Researcher: The target is the flagellar protein FliT from Zooshikella.

Target sequence: MTSSGRGSLGVAQLEQLQSDLQNALLNQDWSSVTDLDERCRHIVGTAMQQGAPADLLVALGKLLSTYQHVINACAAQKESLGAELHRLQRHQQGVAIYQQMQ

Starting binder sequence: MDDEDIAKLLKEIAEKGEKKAKKALKSYKSNGIPSPEEIKPFFEAIYDYFIQLQFYRLEFKQLQEEIEKLKKNKN

Computed backbone of the complex, before any changes:
Amino acid sequence: MTSSGRGSLGVAQLEQLQSDLQNALLNQDWSSVTDLDERCRHIVGTAMQQGAPADLLVALGKLLSTYQHVINACAAQKESLGAELHRLQRHQQGVAIYQQMQ
Amino acid sequence: MDDEDIAKLLKEIAEKGEKKAKKALKSYKSNGIPSPEEIKPFFEAIYDYFIQLQFYRLEFKQLQEEIEKLKKNKN
């Protein structure tokens, strides 16, 4: 068994990842969100195989709440990109109509 | 299944997963030790969010590509 004092079953890693995710969202750093998500998936997968003690479940609950904020931010970004696309499509449609009138 | 049907399904998955996680956490506070029945919904909820984030990454890539195509089209 590992000695005491080494990182527990990812609790400290999950808490750091939660903080890093919140900072990435504040900075709109989607590249970091992607990297952090990959790390979260690895840790959660390991925890699922080894079992989840009570302190890990608490950390996962906090991470789950942070992920809801991540998903909400993604939905907002999708709406923003969709609106930009729609504006560009209307502009393109207007150009095409003008060209046909000539 | 169109994009609107997929988005609705993902939202329902996210809501069910969040409810499962909250139920498991609430039961843990009452009992002190989560049962196997409580642990599984916790992991399922988190994996549902992982799936949703992967779909958003794909959607962002597609939307950005379409936007770049229109920006290059100067007609």

Modeller: All structures and binding outcomes here are computed predictions, not measurements.

Researcher: The first trial is Pro34Val, in a loop of the binder. What happens?

Modeller: It is predicted to be tolerated, with no clear gain, so the starting design stays as the baseline. Valine rests against target Leu57 just as proline does. Although a few contacts shift elsewhere, either small nonpolar side chain seems adequate here.

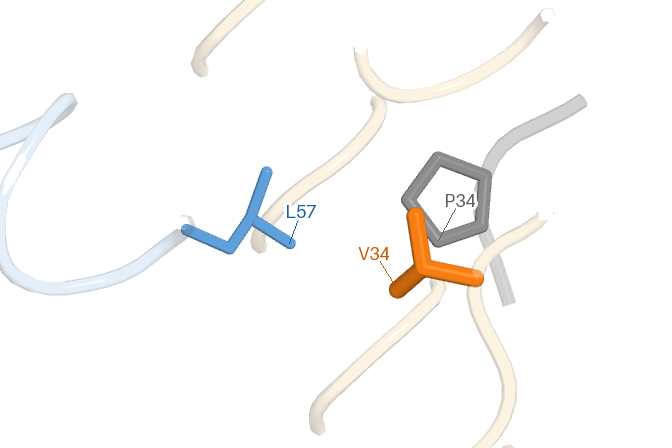
Pro34Val beside target Leu57, with the old side chain in gray, the new one in orange and the target in blue. These views use one predicted model apiece and draw its polar contacts as dashes; the text counts only contacts that most of the models share.

Researcher: What about Tyr56His, in the binder's second helix?

Modeller: The modelled interaction gets weaker, and tyrosine stays. Its ring lies against target Ile71, Cys74, Ala75 and Lys78. Histidine hydrogen-bonds to Lys78 but no longer reaches Ile71, suggesting that the polar bond does not repay the loss of the larger ring's packing.

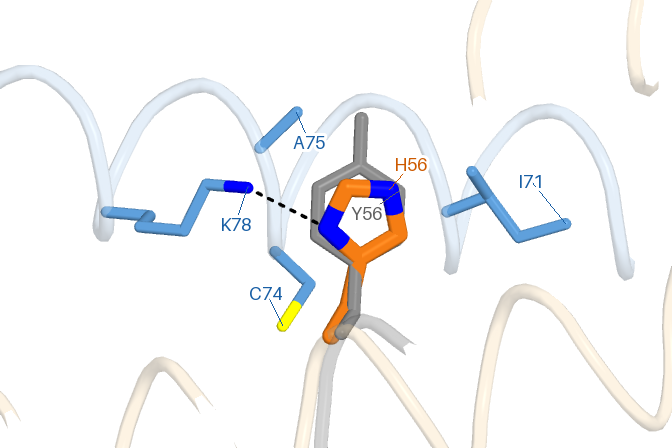
Tyr56His with target Ile71, Cys74, Ala75 and Lys78.

Researcher: And Asn73Glu, near the end of that helix?

Modeller: It comes out about level in the prediction, leaving the baseline unchanged. Asparagine only grazes target Gln92, whereas glutamate hydrogen-bonds to it. Such a bond may be worth little at the edge of an interface, where water competes for both partners.

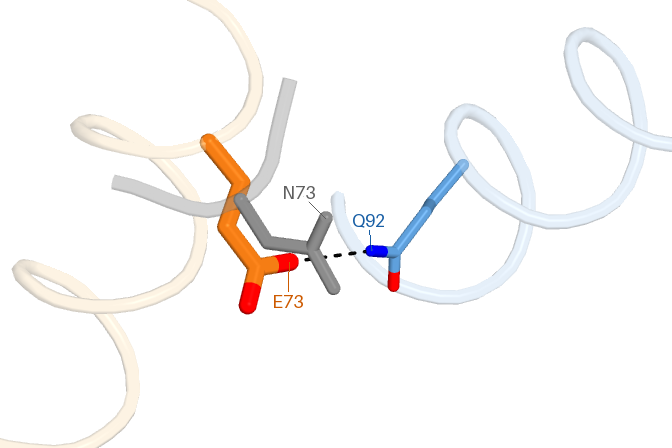
Asn73Glu beside target Gln92.

Researcher: How does Phe42Ile/Tyr49Phe/Glu59Ser/Leu70Asn fare, all in the second helix?

Modeller: It is predicted to destabilize the complex and is dropped. Binder Ile42 keeps target Leu60 but loses Leu57 and Gly61. Serine gives up the salt bridge to target Lys78, and asparagine loses target Gln89, while binder Phe49 keeps tyrosine's partners. Thinner contact is a plausible cause, though no single mutation can be blamed.

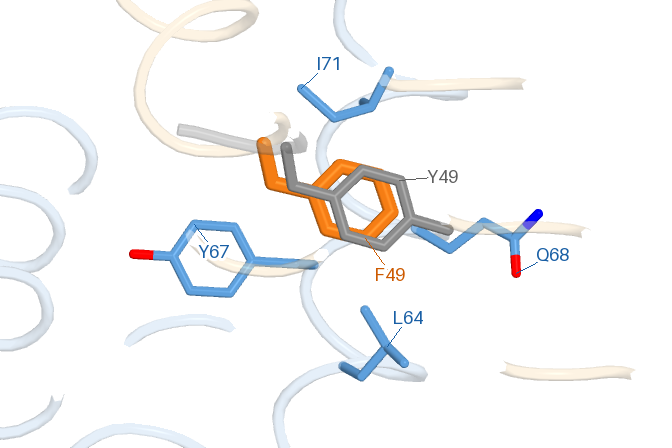
Tyr49Phe with target Leu64, Tyr67, Gln68 and Ile71.

Researcher: Next is Ala7Glu/Glu18Met/Tyr28Phe/Gln64Arg, mostly in the first helix.

Modeller: This is predicted to stabilize the complex and becomes the baseline. Alanine has no steady partner, but Glu7 forms a salt bridge with target Lys78. Methionine trades a hydrogen bond to target Gln68 for packing against it and target Leu64. The ring at binder position 28 moves from target Val58 to Ala54 and Leu57, and arginine settles against target Leu81, which glutamine only brushes. Both charge pairing and added packing could contribute.

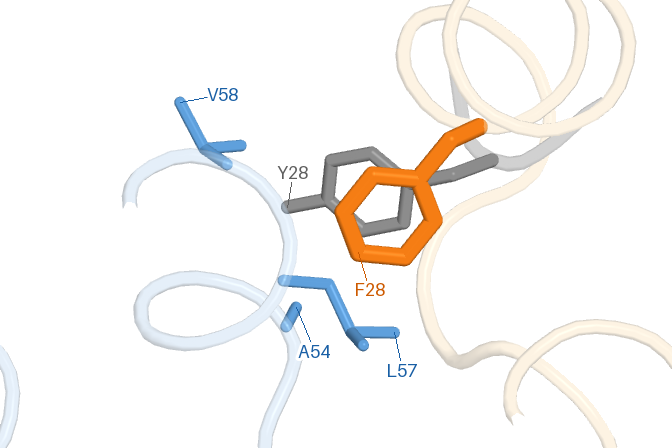
Tyr28Phe with target Ala54, Leu57 and Val58.

Researcher: What does Ala21Leu/Tyr49Phe/Gln54Tyr/Glu66Met do across the two helices?

Modeller: It is predicted to be severely damaging and is discarded. In the baseline, binder Ala21 skims target Leu64, Tyr49 covers the patch around target Tyr67, Gln54 hydrogen-bonds to target Asp37, and Glu66 touches target Leu85. The variant cannot be placed reliably on the target, so there are no new contacts to explain the drop.

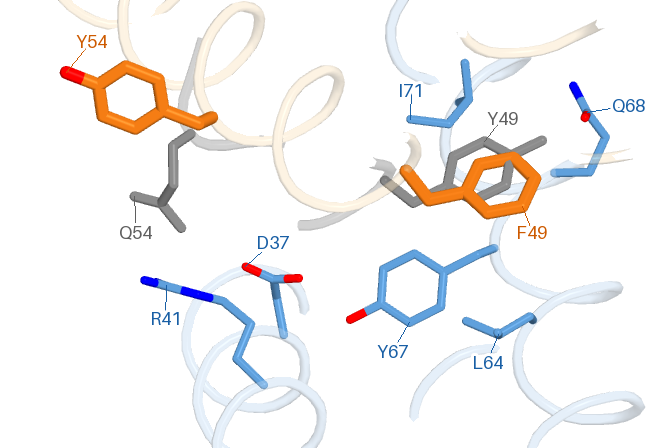
Tyr49Phe/Gln54Tyr with target Asp37, Arg41, Leu64, Tyr67, Gln68 and Ile71.

Researcher: And Ile39Trp, early in the second helix?

Modeller: The modelled interaction is about as strong as before, so isoleucine stays. It scarcely reaches target Ala52 and Leu57, while tryptophan spreads over target Val44, Ala47, Met48, Ala52 and Leu60. However, binder Pro34 loses target Leu57, and binder Ala45 and Tyr49 lose target Leu64. The gains and losses may cancel.

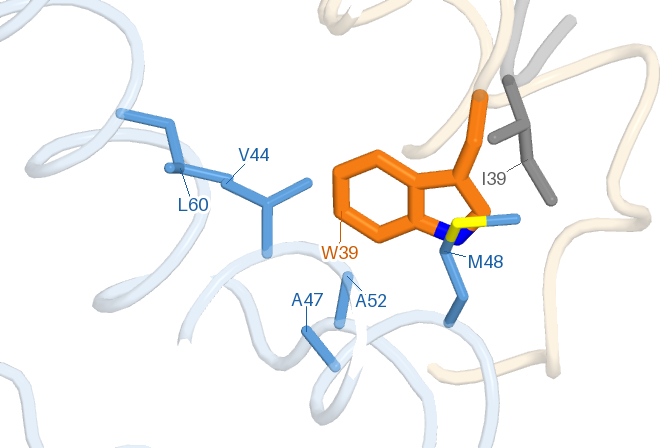
Ile39Trp with target Val44, Ala47, Met48, Ala52 and Leu60, the old binder overlaid on the new pose.

Researcher: What happens with Glu7Asp?

Modeller: It comes out behind in the prediction, and Glu7 is retained. Both acids form a salt bridge with target Lys78, and binder Glu59 even gains one to the same lysine. The contacts do not explain the loss, though the shorter aspartate may pair with poorer geometry.

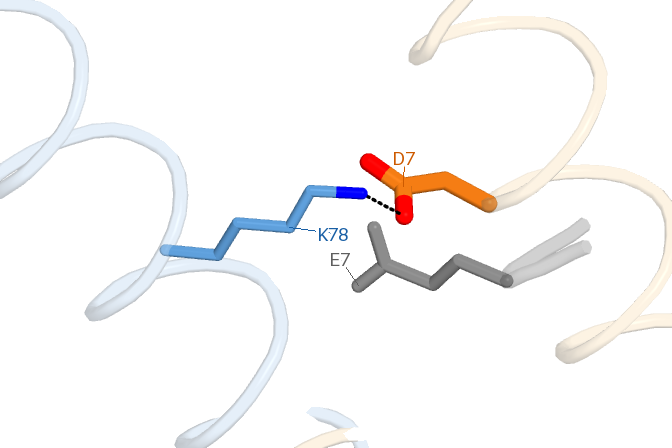
Glu7Asp beside target Lys78, the old binder overlaid on the new pose.

Researcher: How about Ile46Arg/Gln52Glu/Asn73Gln, along the second helix?

Modeller: The modelled interaction gets far weaker, and the baseline holds. Binder Ile46 sits among target Leu63, Leu64 and Tyr67, Gln52 touches target Ile71, and Asn73 grazes target Gln92. No dependable bound arrangement emerges for the variant. Putting arginine's charge into a hydrophobic patch is a likely cost, but it is not tested alone.

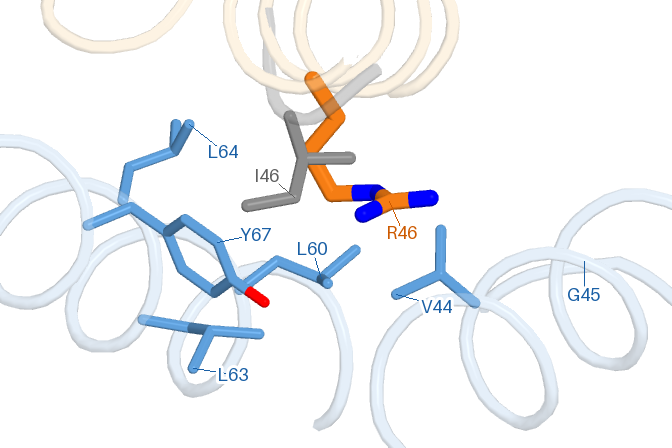
Ile46Arg with target Val44, Gly45, Leu60, Leu63, Leu64 and Tyr67, the variant overlaid on the earlier pose.

Researcher: What comes of Tyr56Glu/Arg64Tyr/Leu70Ile, farther along that helix?

Modeller: It is predicted to be damaging and is not kept. Glutamate forms a salt bridge with target Lys78 but loses target Ile71, as histidine does at this position. Binder Tyr64 makes little of arginine's contact with target Leu81, and Ile70 exchanges target Gln89 for Gln92. This fits a need for the large ring at position 56, without isolating it.

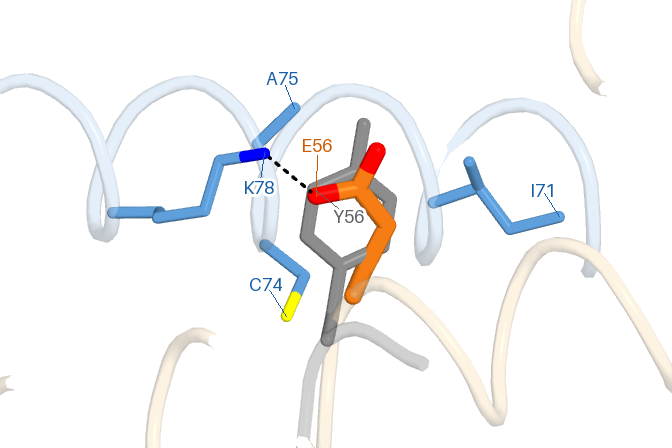
Tyr56Glu with target Ile71, Cys74, Ala75 and Lys78.

Researcher: And Leu53Ile, in the middle of the second helix?

Modeller: That is predicted to destabilize the complex, so leucine stays. Both side chains touch target Asp37 and Ile71, but isoleucine leaves target Val33 for Tyr67 and Val70. The contacts give no clear reason. Branching next to the backbone may suit this site, or the helix itself, less well.

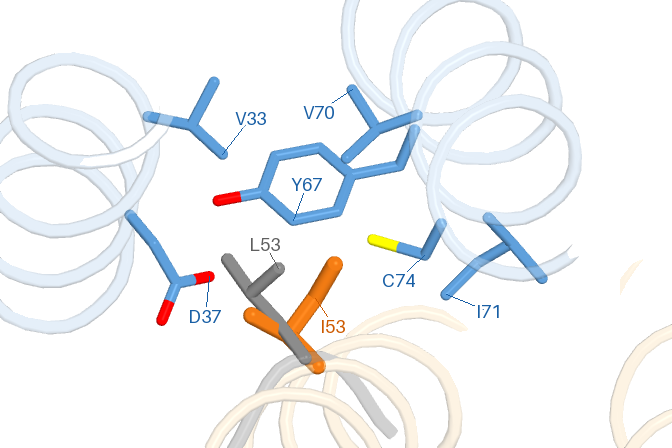
Leu53Ile with target Val33, Asp37, Tyr67, Val70, Ile71 and Cys74.

Researcher: Next is Ala45Thr/Phe50Leu/Tyr56Ser, on the same helix.

Modeller: It comes out far behind in the prediction and is dropped. In the baseline, binder Ala45 touches target Leu64, Phe50 covers target Cys40, Arg41, Val44 and Tyr67, and Tyr56 spans target Ile71 to Lys78. The variant's placement is too uncertain to read, but shrinking both aromatic residues plausibly removes important packing.

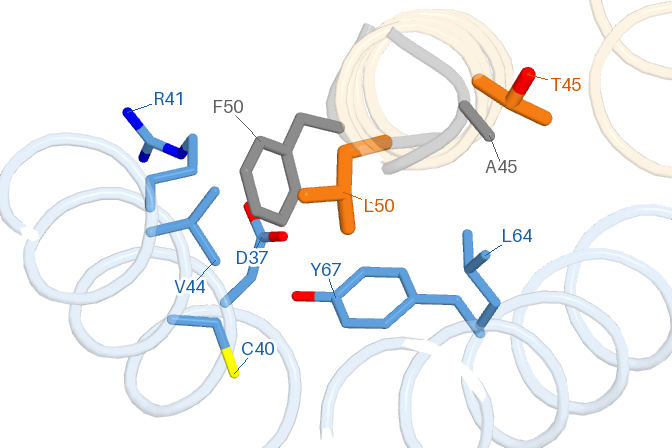
Phe50Leu/Ala45Thr with target Asp37, Cys40, Arg41, Val44, Leu64 and Tyr67, the variant overlaid on the earlier pose.

Researcher: What about Ile46Leu/Gln54Asp/Phe60Leu, also on that helix?

Modeller: It is predicted to be advantageous, and all three mutations enter the baseline. Binder Leu46 remains against target Leu63 and Leu64 while exchanging target Tyr67 for Val44. Aspartate replaces a hydrogen bond to target Asp37 with a salt bridge to target Arg41. Binder Leu60 keeps target Cys74, Gln77 and Lys78 but loses Leu81. The new charge pair is an appealing explanation, though its share cannot be separated from the repacking.

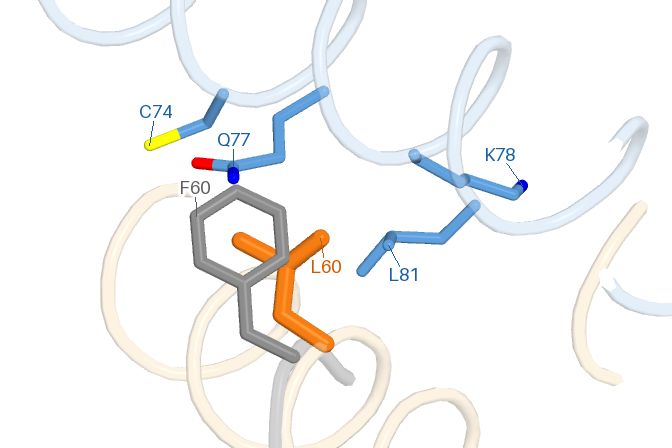
Phe60Leu with target Cys74, Gln77, Lys78 and Leu81.

Researcher: How does Tyr49Ala fare?

Modeller: The modelled interaction gets stronger, making this the baseline. Tyrosine contacts target Leu64, Tyr67, Gln68 and Ile71, whereas alanine keeps only Tyr67. Binder Leu53 also shifts from target Ile71 to Tyr67. Reduced contact does not itself explain a gain. Perhaps the small side chain lets its neighbours settle, or alanine's preference for helices helps.

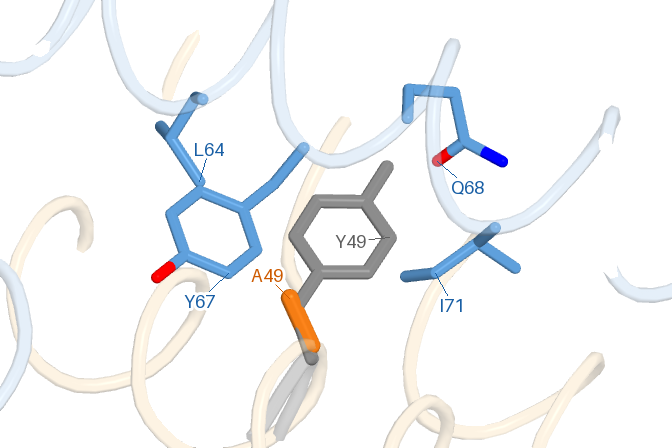
Tyr49Ala with target Leu64, Tyr67, Gln68 and Ile71.

Researcher: And Ala45Val/Gln52Met/Leu60Lys?

Modeller: The set is predicted to be damaging, so the baseline stands. Valine and methionine keep their predecessors' partners, target Leu64 and Ile71 respectively. Lysine loses target Cys74, reaches target Leu81 and hydrogen-bonds to target Gln77. Elsewhere, binder Ala49 loses target Tyr67 and binder Leu53 loses target Asp37, so disturbed central packing may be the cost.

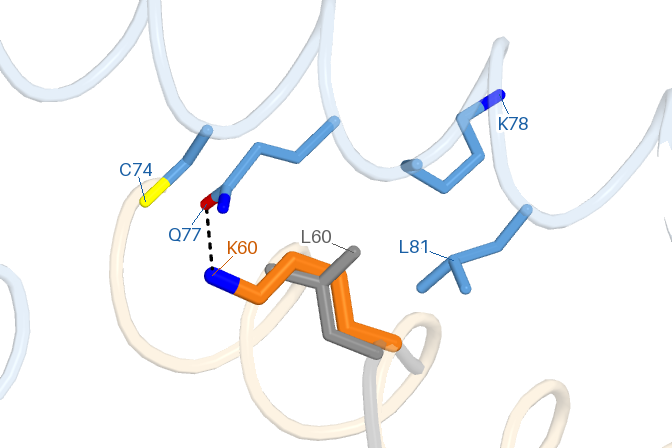
Leu60Lys with target Cys74, Gln77, Lys78 and Leu81.

Researcher: What does Phe43Tyr/Tyr47Leu/Leu60Lys/Arg64Lys do, all in the second helix?

Modeller: It is predicted to be tolerated but no better, and is not carried forward. Binder Tyr43 keeps target Val44 and Met48 but loses Ala47, Ala52 and Leu60, while binder Leu47 lets go of target Val44 and Met48. Farther along, both new lysines lie against target Leu81, and Lys60 hydrogen-bonds to target Gln77 while retaining Cys74. Those gains may offset the losses, and lysine at position 60 is evidently acceptable in some settings.

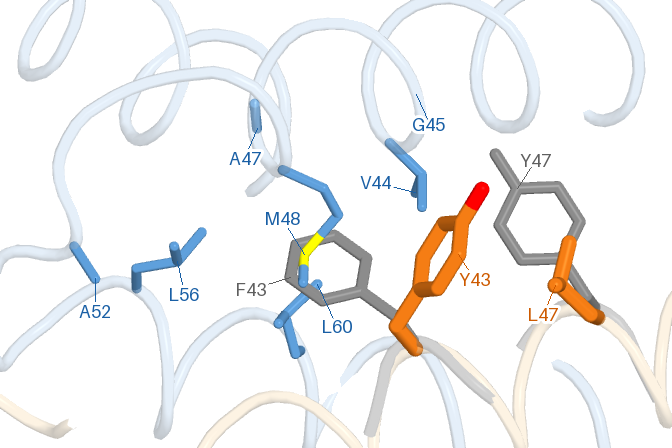
Phe43Tyr/Tyr47Leu with target residues including Val44, Ala47, Met48, Ala52 and Leu60.

Researcher: What happens with Glu7Asn?

Modeller: It is predicted to destabilize the complex greatly, so glutamate stays. Neutral asparagine hardly touches target Lys78, and the salt bridge disappears. Binder Glu59 pairs with that lysine without rescuing the result. Together with Glu7Asp, this suggests that both charge and reach matter at position 7.

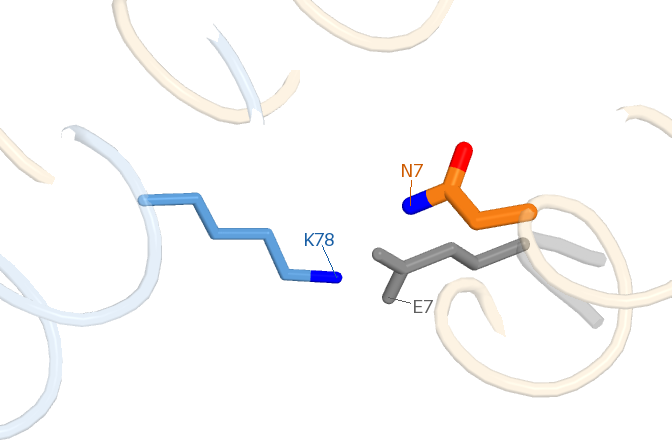
Glu7Asn beside target Lys78.

Researcher: How about Phe50Tyr/Leu53His/Asp54Leu?

Modeller: The modelled interaction gets much weaker, and the set is discarded. In the baseline, binder Phe50 and Leu53 meet target Tyr67, and Asp54 pairs with target Arg41. The variant has no trustworthy bound structure. It adds polar groups at hydrophobic positions and removes the acid facing that arginine, any of which could hurt.

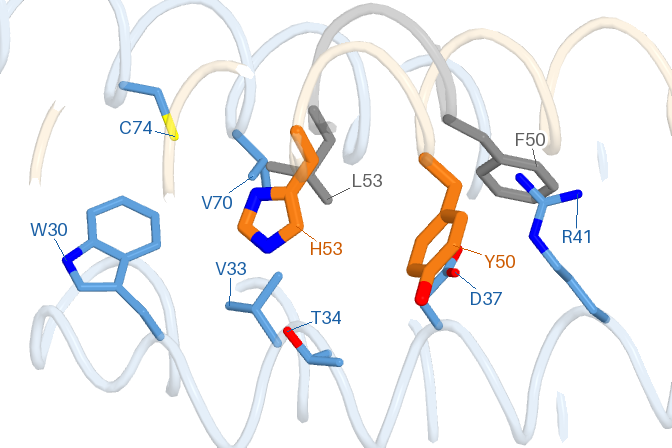
Leu53His/Phe50Tyr with target residues including Val33, Asp37, Arg41, Val70 and Cys74.

Researcher: And Met18Phe/Ala45Val/Ala49Lys/Leu60Phe?

Modeller: It comes out behind in the prediction and is not adopted. Binder Phe18 adds target Ser65 and Gln68, and Val45 keeps target Leu64. Binder Lys49 adds target Leu64 and a hydrogen bond to target Gln68, and Phe60 regains target Leu81. Meanwhile, binder Leu53 loses target Tyr67. Every mutation adds bulk, so crowding may outweigh the extra contact.

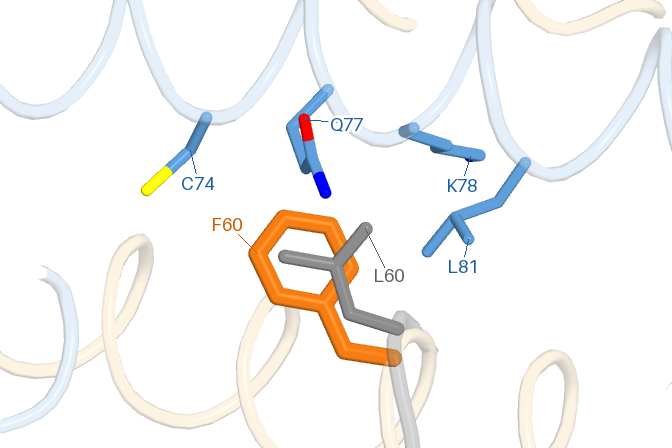
Leu60Phe with target Cys74, Gln77, Lys78 and Leu81.

Researcher: Which design is best overall?

Modeller: The one carrying Ala7Glu/Glu18Met/Tyr28Phe/Ile46Leu/Tyr49Ala/Gln54Asp/Phe60Leu/Gln64Arg. It comes out far ahead of the start in the prediction, with a confidently modelled interface.

Final binder sequence: MDDEDIEKLLKEIAEKGMKKAKKALKSFKSNGIPSPEEIKPFFEALYDAFIQLDFYRLELKQLREEIEKLKKNKN

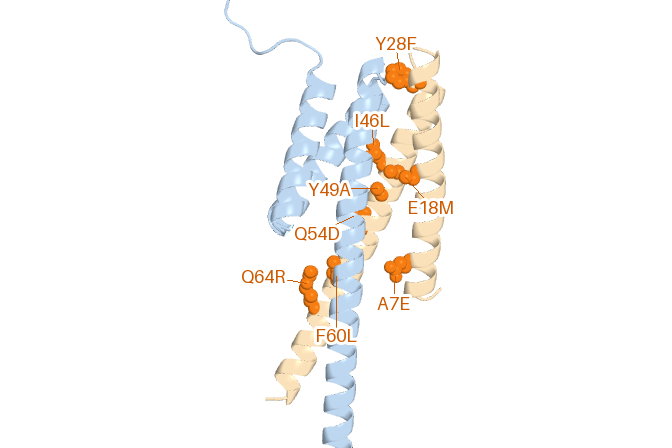
The whole final complex, with the target in pale blue, the binder in pale orange and side chains that differ from the start as orange spheres.

Researcher: So what does this target want from a binder?

Modeller: The predictions favor a long helix with a mainly hydrophobic face. Binder Phe42, Phe43, Leu46 and Phe50 cover the surface around target Val44, Leu60 and Leu64, while binder Leu63, Ile67 and Leu70 follow target Leu81, Leu85 and Leu88. Between them, single mutations favor leucine over isoleucine at binder position 53, tyrosine over histidine at 56, and small alanine over tyrosine at 49.

They also favor acids facing the target's positive charges. The clearest case is binder Glu7 opposite target Lys78. Binder Asp54 opposite target Arg41 fits the pattern, though its support comes only from combined mutations.

The predictions argue against shortening or neutralizing Glu7 and shrinking Tyr56. Less certainly, they disfavor charged or polar groups at binder positions 46, 50 and 53, and added bulk at 45 and 49. Extra contacts alone do not reliably strengthen the modelled interaction, so side chain size, shape and charge need to suit each site.